# Editing a nanobody against a plant COX assembly protein

The target was the COX assembly mitochondrial protein from Mesangiospermae.

Target sequence, possibly a single domain: MQAVGSETIPPECERLHSALRECHRRISPGTGREVSCRHLNRGLAQCLVSVACPGEAELVRSLCASGGTSLKRSQCQQAQLSLSICLSSHQN

Starting nanobody, numbered sequentially along the chain: QVQLQESGGGLVQAGGSLRLSCAASGSTVSSAAMTWYRQAPGKQREWVATMFNPEVTLYASSVEGRFTLSRDNAKNTVYLQMNSLKPEDTAVYYCNLVRRREQYWGQGTQVTVSS

A model of the two together, with the target as the first chain:
């Protein structure tokens, strides 16, 4: 499995990666770039985590989709923490 | 040795903004996963946001749209821009760097959001 933080991008994520780089190239750093490129950033991030950490990504999707009780919020936070740990383990 | 120094915390009114900085030495931020976590008293540590090389960011659902993670490679520093702050954002914010399966942590910076 390719490292998430490396220059090597999974083939299925390459078009999103190229699109995000182009978006960043066209727009100066700042709030405008973040807003304008947010859709591409979210898409690429979802692609990368689904390749690198599919189980953790699915758990976040299922546990963080609904608002609710303090237990649901705690489960979502734990799932997000687990995803962050998995992503960090793929960094070279 | 890798060292991380957070700064930029403070007291701010609800609805306000702060920018946190995490300056790194001993490793480059562009070659690492850079993460912000936060921890309020009596609560478990909560993941906030992570930046991967090549400049992809991922945010916790509780902060997406309000917080922005960015990087200045020349200063070897990552920033967390926090807008529309709420009292529930009150916590100590920690910067984390992961490289070669090793984690490094800063000392943390306090953010307090008053109503």
């Amino acid at each position: 499995m390719q490292a998430v933080g490396s220059e090597t991008i999974p083939p299925e994520c390459e078009r999103l990666h190229s699109a995000l780089r182009e978006c960043h190239r066209r727009i100066s750093p700042g709030t405008g770039r973040e807003v304008s490129c947010r859709h591409l950033n979210r898409g690429l991030a979802q692609c990368l985590v689904s390749v690198a950490c599919p189980g953790e990504a699915e758990l976040v999707r299922s546990l963080c989709a609904s608002g609710g009780t303090s237990l649901k919020r705690s489960q979502c936070q734990q799932a997000q923490l687990s995803l962050s740990i998995c992503l960090s383990s793929h960094q070279n | 040795q890798v060292q991380l120094q957070e700064s930029g915390g403070g007291l701010v009114q609800a609805g306000g903004s702060l920018r946190l900085s995490c300056a790194a030495s001993g490793s480059t931020v562009s070659s690492a996963a850079m993460t912000w976590y936060r921890q309020a008293p009596g609560k478990q540590r909560e993941w906030v946001a992570t930046m991967f090389n090549p400049e992809v960011t991922l945010y916790a659902s509780s902060v997406e749209g309000r917080f922005t993670l960015s990087r200045d490679n020349a200063k070897n520093t990552v920033y967390l821009q926090m807008n529309s702050l709420k009292p529930e954002d009150t916590a100590v914010y920690y910067c984390n760097l992961v490289r070669r399966r090793e984690q490094y942590w800063g000392q943390g910076t306090q953010v307090t959001v008053s109503s």

Every structure and binding outcome here was predicted, and none was measured.

## A33Y

Relative to the starting design, A33Y in CDR1 strongly disfavored complex formation in the prediction. The binder's Ala33 had rested against target Gln91. Tyrosine also reached Gly5, Leu87 and Ser88, and hydrogen bonded to the Gly5 backbone. But the nanobody shifted, and its framework residues Tyr37 and Trp47 lost interactions with target Ser84. The ring probably needed more room than the original pose allowed.

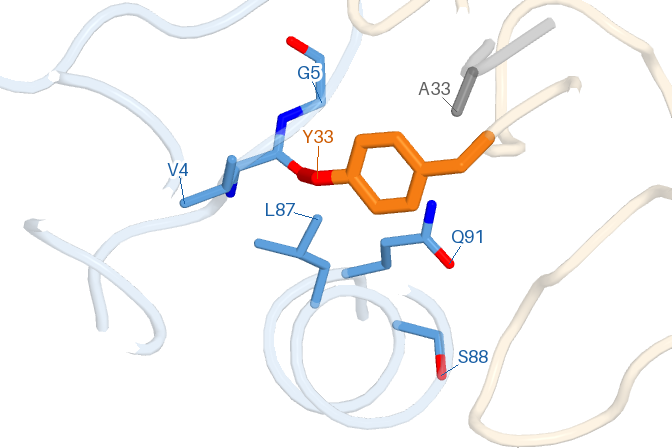
A33Y near target Val4, Gly5, Leu87, Ser88 and Gln91, with the old side chain in gray, the new one in orange and target residues in blue. In every panel, a dashed line is a polar contact in that particular model; the description keeps to bonds found in a majority of the models.

## L58F

L58F, in CDR2, gave a tighter predicted binder than the parent. Leucine had only grazed target Ala45, Val49, Leu83 and Leu87, whereas phenylalanine settled against Ala45, Leu48, Val49 and Leu87. A broad aromatic ring likely covered this nonpolar helical surface more fully. This mutant became the parent.

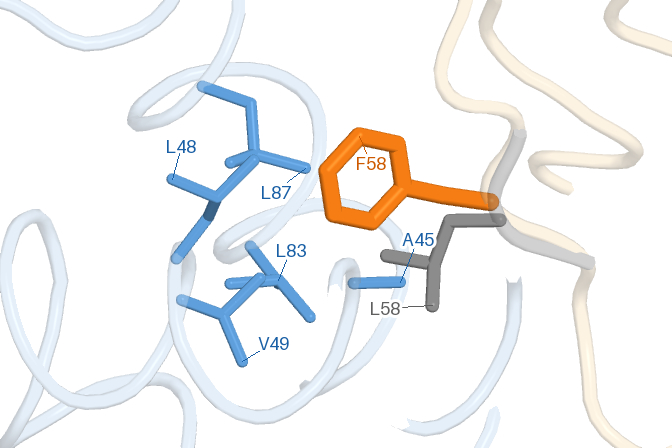
L58F with target Ala45, Leu48, Val49, Leu83 and Leu87.

## E55D

Benchmarked against the parent, the CDR2 mutant E55D ranked far lower for predicted binding. Glutamate had made only light contact with target Leu20, His24 and Asn41, yet with aspartate no reliable complex emerged. Both carry the same charge, so reach or loop shape may have mattered, but the contacts did not explain so large a drop.

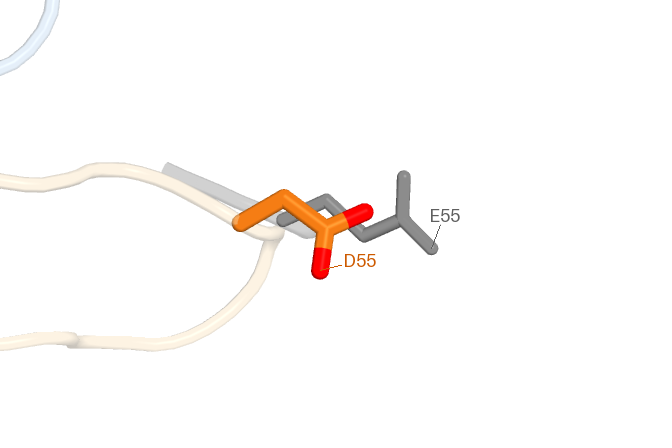
E55D, with no target residue near enough to draw.

## P54V

With P54V in CDR2, the nanobody was expected to bind more strongly. Proline had sat against target Ile9 and His17. Valine kept both and added Gly5 and Ser6, though the backbone of binder Ser31 lost a hydrogen bond to target Gln91. Opening the proline ring may have let the loop fit the target's N-terminal stretch better while staying nonpolar. The new parent carried L58F+P54V.

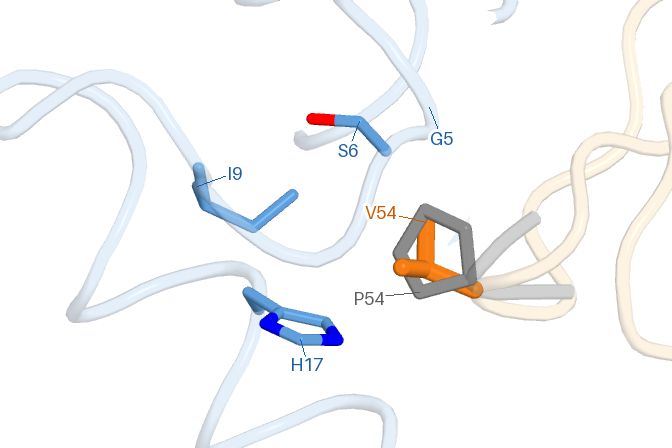
P54V with target Gly5, Ser6, Ile9 and His17.

## V98R

V98R, in CDR3, was likely a setback. Arginine leaned on target Ser88 just as valine had, with no new salt bridge to show for its charge. Meanwhile binder Tyr37 lost target Leu81, and binder Val56 lost target Leu48. The longer side chain may have disturbed the surrounding fit.

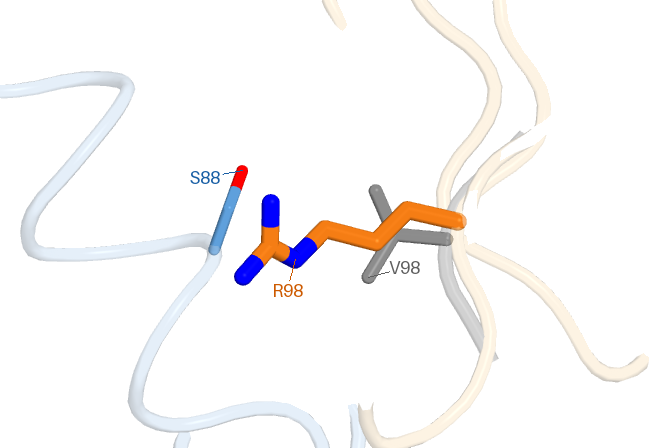
V98R beside target Ser88.

## F58D

Compared with the parent, F58D seemed to weigh heavily against complex formation. The binder's phenylalanine had covered target Ala45, Leu48, Val49 and Leu87, and the aspartate mutant could not be docked with confidence. Burying a carboxylate among nonpolar groups costs it water and offers no partner in return, a plausible reason for the result.

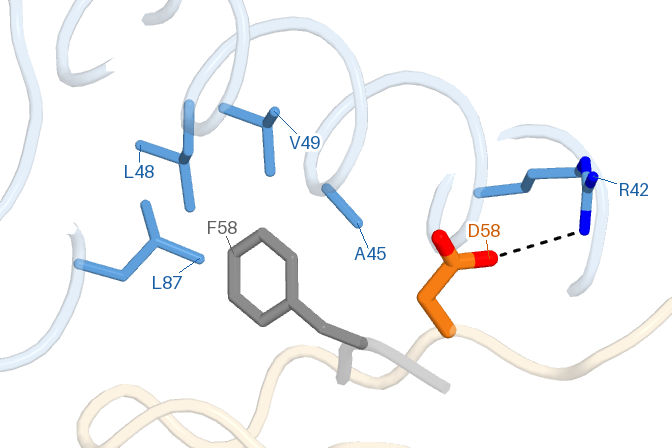
F58D with target Arg42, Ala45, Leu48, Val49 and Leu87.

## N53G

The CDR2 edit N53G produced a much looser predicted binder than the parent. Asparagine had lain against target Ser6, while glycine made a backbone hydrogen bond to Gln91. The pose moved, separating binder Ala33 from target Gln91 and binder Trp47 from target Ser84. Glycine's flexibility may have loosened a loop that needed to hold its shape.

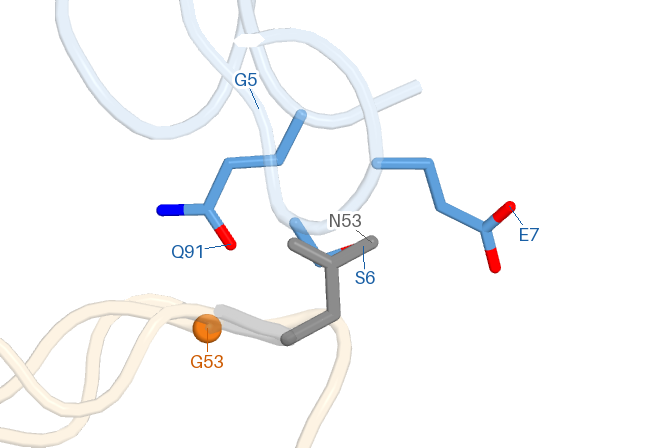
N53G with target Gly5, Ser6, Glu7 and Gln91.

## T35S

Set against the parent, T35S in CDR1 ranked lower for predicted binding. Threonine had just brushed target Ser88, and serine made no consistent contact. The missing methyl group may have filled a small gap or supported neighboring binder residues, though such a faint contact was thin evidence.

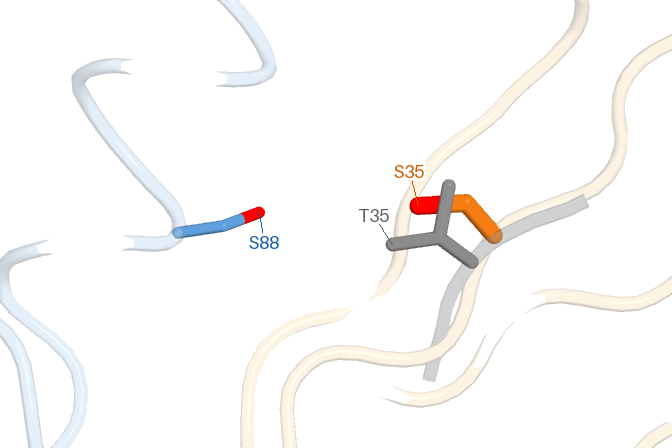
T35S near target Ser88.

## V98I

Edited by V98I, the nanobody was expected to bind far less strongly. Isoleucine kept valine's contact with target Ser88, but other interactions rearranged. Binder Glu55 gained a hydrogen bond to target His24, while binder Phe58 lost target Leu48 and binder Ser61 lost its backbone hydrogen bond to target Gln80. Together with the arginine mutant, this suggested little spare room at position 98.

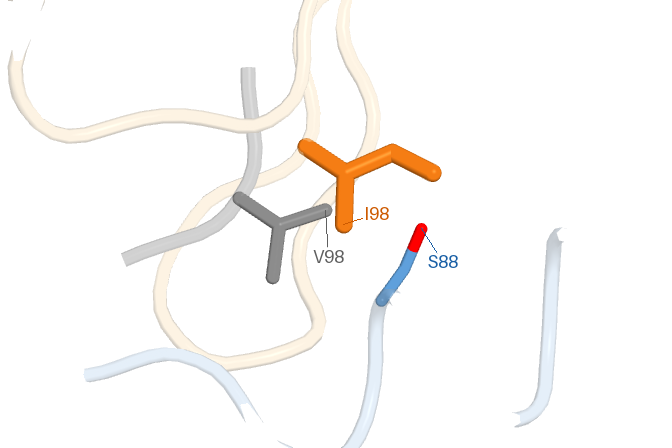
V98I beside target Ser88.

## T57A

T57A, in CDR2, was likely a major setback. Threonine had hydrogen bonded to target Asn41 through both its backbone and its side chain, and alanine kept only the backbone bond. With no other contact changes apparent, the hydroxyl's pairing with the Asn41 amide was probably an important anchor.

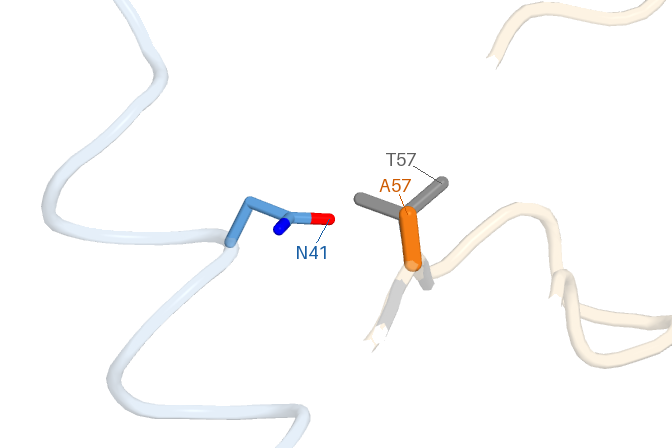
T57A beside target Asn41.

## V56I

Relative to the parent, V56I in CDR2 appeared to make complex formation much less favorable. Isoleucine met the same target residues as valine: Leu44, Ala45 and Leu48. Elsewhere, binder Val54 lost target His17, and framework Glu46 and Ser61 lost hydrogen bonds to target Gln77 and Gln80. The extra carbon may have crowded a site that valine already filled.

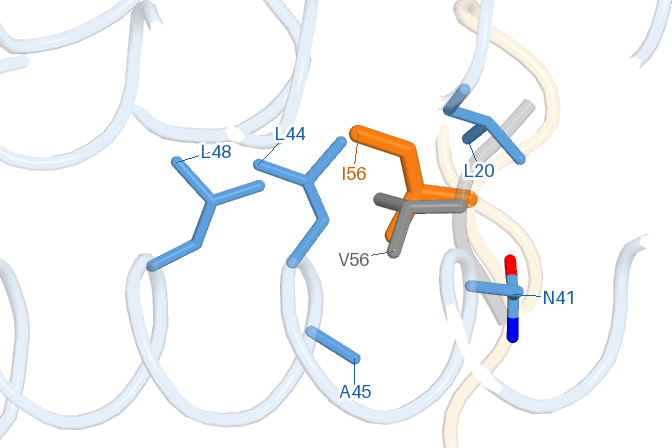
V56I with target Leu20, Asn41, Leu44, Ala45 and Leu48.

## A33V

A33V yielded a far looser binder than the parent in the prediction. Valine traded alanine's contact with target Gln91 for Ser84, Leu87 and Ser88. As with tyrosine, the pose shifted, and framework Tyr37, Glu46 and Trp47 lost interactions with target Leu81, Gln77 and Ser84, respectively. Even a modest branched side chain seemed too large here.

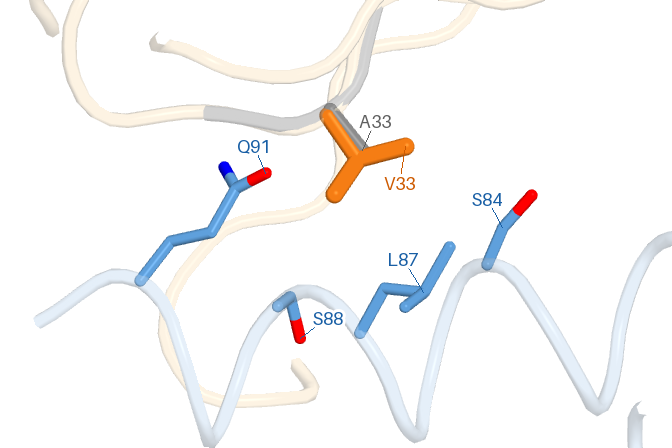
A33V with target Ser84, Leu87, Ser88 and Gln91, the old binder overlaid on the new pose.

## N53I

Benchmarked against the parent, N53I ranked about equally for predicted binding. Isoleucine kept asparagine's contact with target Ser6 and added Glu7, and the backbones of binder residues 53 and 54 hydrogen bonded to the Ser6 backbone. However, binder Phe52 and Val54 let go of target Val4 and Gly5. The trade apparently evened out, suggesting that the amide was dispensable although glycine had fared poorly. The parent kept Asn53.

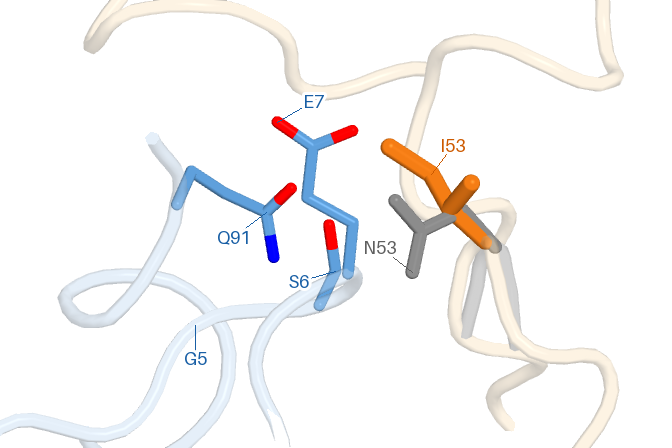
N53I with target Gly5, Ser6, Glu7 and Gln91.

## F58L

With F58L, which restored the starting residue, the nanobody was predicted to bind much less strongly. Leucine held target Ala45 and Val49 but gave up phenylalanine's contacts with Leu48 and Leu87, and binder Val54 lost target His17. Being nonpolar was apparently not enough, as the patch seemed to need the ring's breadth.

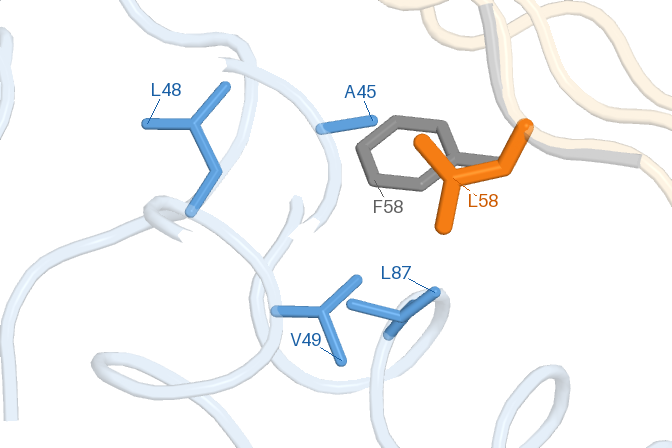
F58L with target Ala45, Leu48, Val49 and Leu87.

## F52W

F52W, in CDR2, was likely an improvement. Phenylalanine had touched target Val4 and Leu87. Tryptophan left Val4, spread across Leu48, Leu87, His90 and Gln91, and hydrogen bonded to the Leu87 backbone. Its indole offers a larger surface and an NH donor, and both probably helped. Binder Ala33, Tyr37 and Trp47 also gained packing along the same target helix. The parent now carried L58F+P54V+F52W.

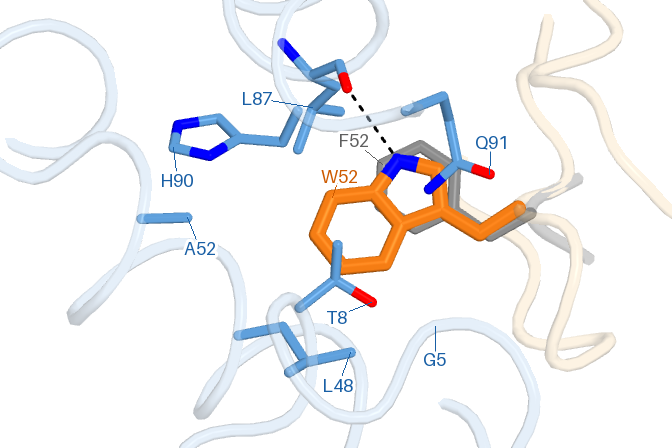
F52W with target Gly5, Thr8, Leu48, Ala52, Leu87, His90 and Gln91.

## A33L

Compared with this parent, A33L strongly disfavored the modelled complex. Alanine had fitted against target Ser88 and Gln91, whereas leucine met Ser84 and Leu87 in a displaced pose. CDR3 picked up target Ile85, but framework Tyr37 and Glu46 lost their hydrogen bonds to target Ser84 and Gln77. Every larger residue tried here had moved the nanobody, pointing to a tight size limit.

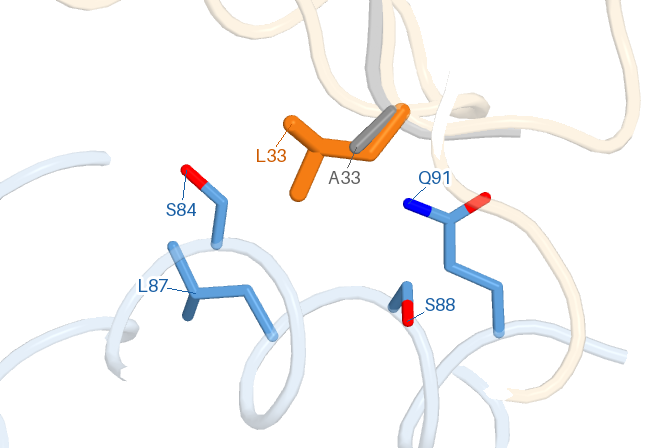
A33L with target Ser84, Leu87, Ser88 and Gln91, the old binder overlaid on the new pose.

## R100K

The CDR3 edit R100K gave a predicted binder about as tight as the parent. Both side chains only skimmed target Gln91 and Asn92, and small gains and losses elsewhere apparently balanced. A swap that preserved charge at the rim probably had little to disturb. The edit was not kept.

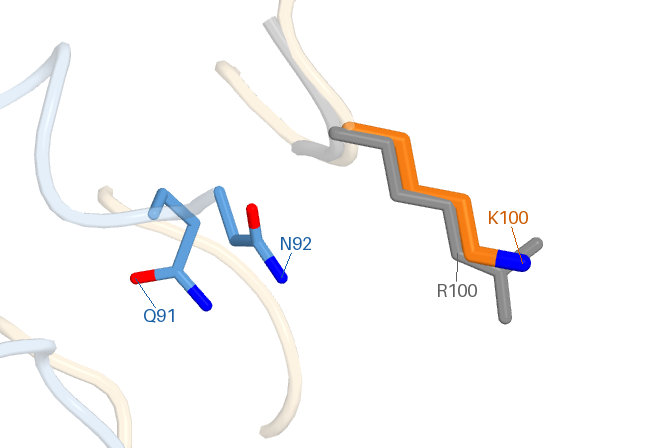
R100K near target Gln91 and Asn92.

## W52V

Set against the parent, W52V ranked lower for predicted binding. Valine touched target Val4 and Gly5, abandoning tryptophan's contacts with Leu48, Leu87, His90 and Gln91 and its hydrogen bond. Binder Trp47 also lost target Leu87. Valine was probably too short to span the site, and it has no side-chain donor.

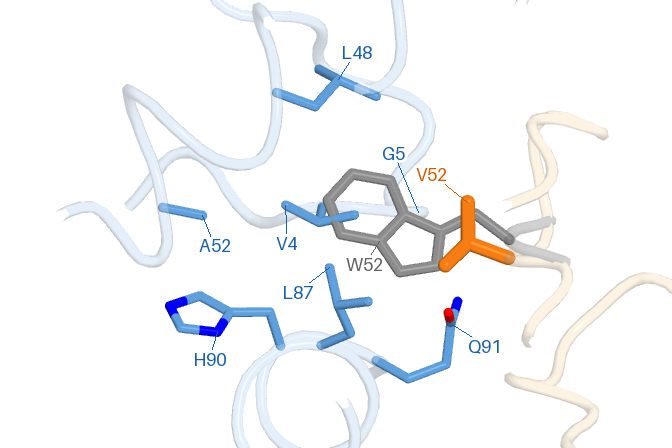
W52V with target Val4, Gly5, Leu48, Ala52, Leu87, His90 and Gln91.

## R101A

With R101A in CDR3, the nanobody was expected to bind about as strongly as before. Arginine and alanine alike made only glancing contact with target Gln91, while binder Asn53 and Val54 gained contacts with target Ser6. The arginine side chain seemed to contribute little, and the parent stayed unchanged.

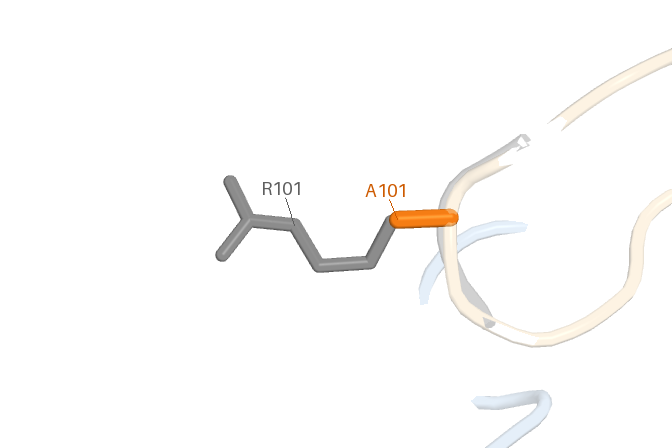
R101A, with no target residue within drawing range.

## The final design

The best design combined F52W+P54V+L58F, all in CDR2. It ranked far above the start for predicted binding, and its interface was modelled with confidence.

Final sequence: QVQLQESGGGLVQAGGSLRLSCAASGSTVSSAAMTWYRQAPGKQREWVATMWNVEVTFYASSVEGRFTLSRDNAKNTVYLQMNSLKPEDTAVYYCNLVRRREQYWGQGTQVTVSS

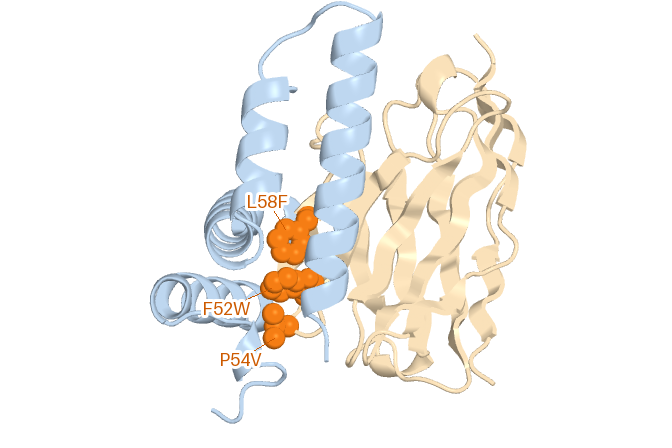
The final complex, with the target in pale blue, the binder in pale orange and side chains that differ from the start as orange spheres.

## What this target wants

The predictions favored a binder whose CDR2 covered the target's nonpolar helical surface around Ala45, Leu48, Val49 and Leu87. That meant large aromatics at binder positions 52 and 58: tryptophan at 52, which also bonded to the Leu87 backbone, and phenylalanine at 58. Compact valines suited position 54, against target Ile9 and His17, and position 56, against Leu44, Ala45 and Leu48. Position 57 favored threonine, with its hydroxyl paired to target Asn41.

Close to target Ser88, the predictions preferred the original Ala33, Thr35 and Val98. Framework Tyr37, Glu46, Trp47 and Ser61 lined the target helix running through Gln77, Gln80 and Ser84, and binder Glu64 formed a salt bridge with target Arg42. These framework residues were never edited, but contacts along that helix often slipped in poorer mutants.

The predictions argued against added bulk at 33, 56 or 98, smaller side chains at 35, 52, 55 or 57, glycine at 53, and leucine or aspartate at 58. Isoleucine at 53, lysine at 100 and alanine at 101 were tolerated without predicted gain. New contacts at an edited residue tended to pay off only when the rest of the modelled interface stayed largely in place.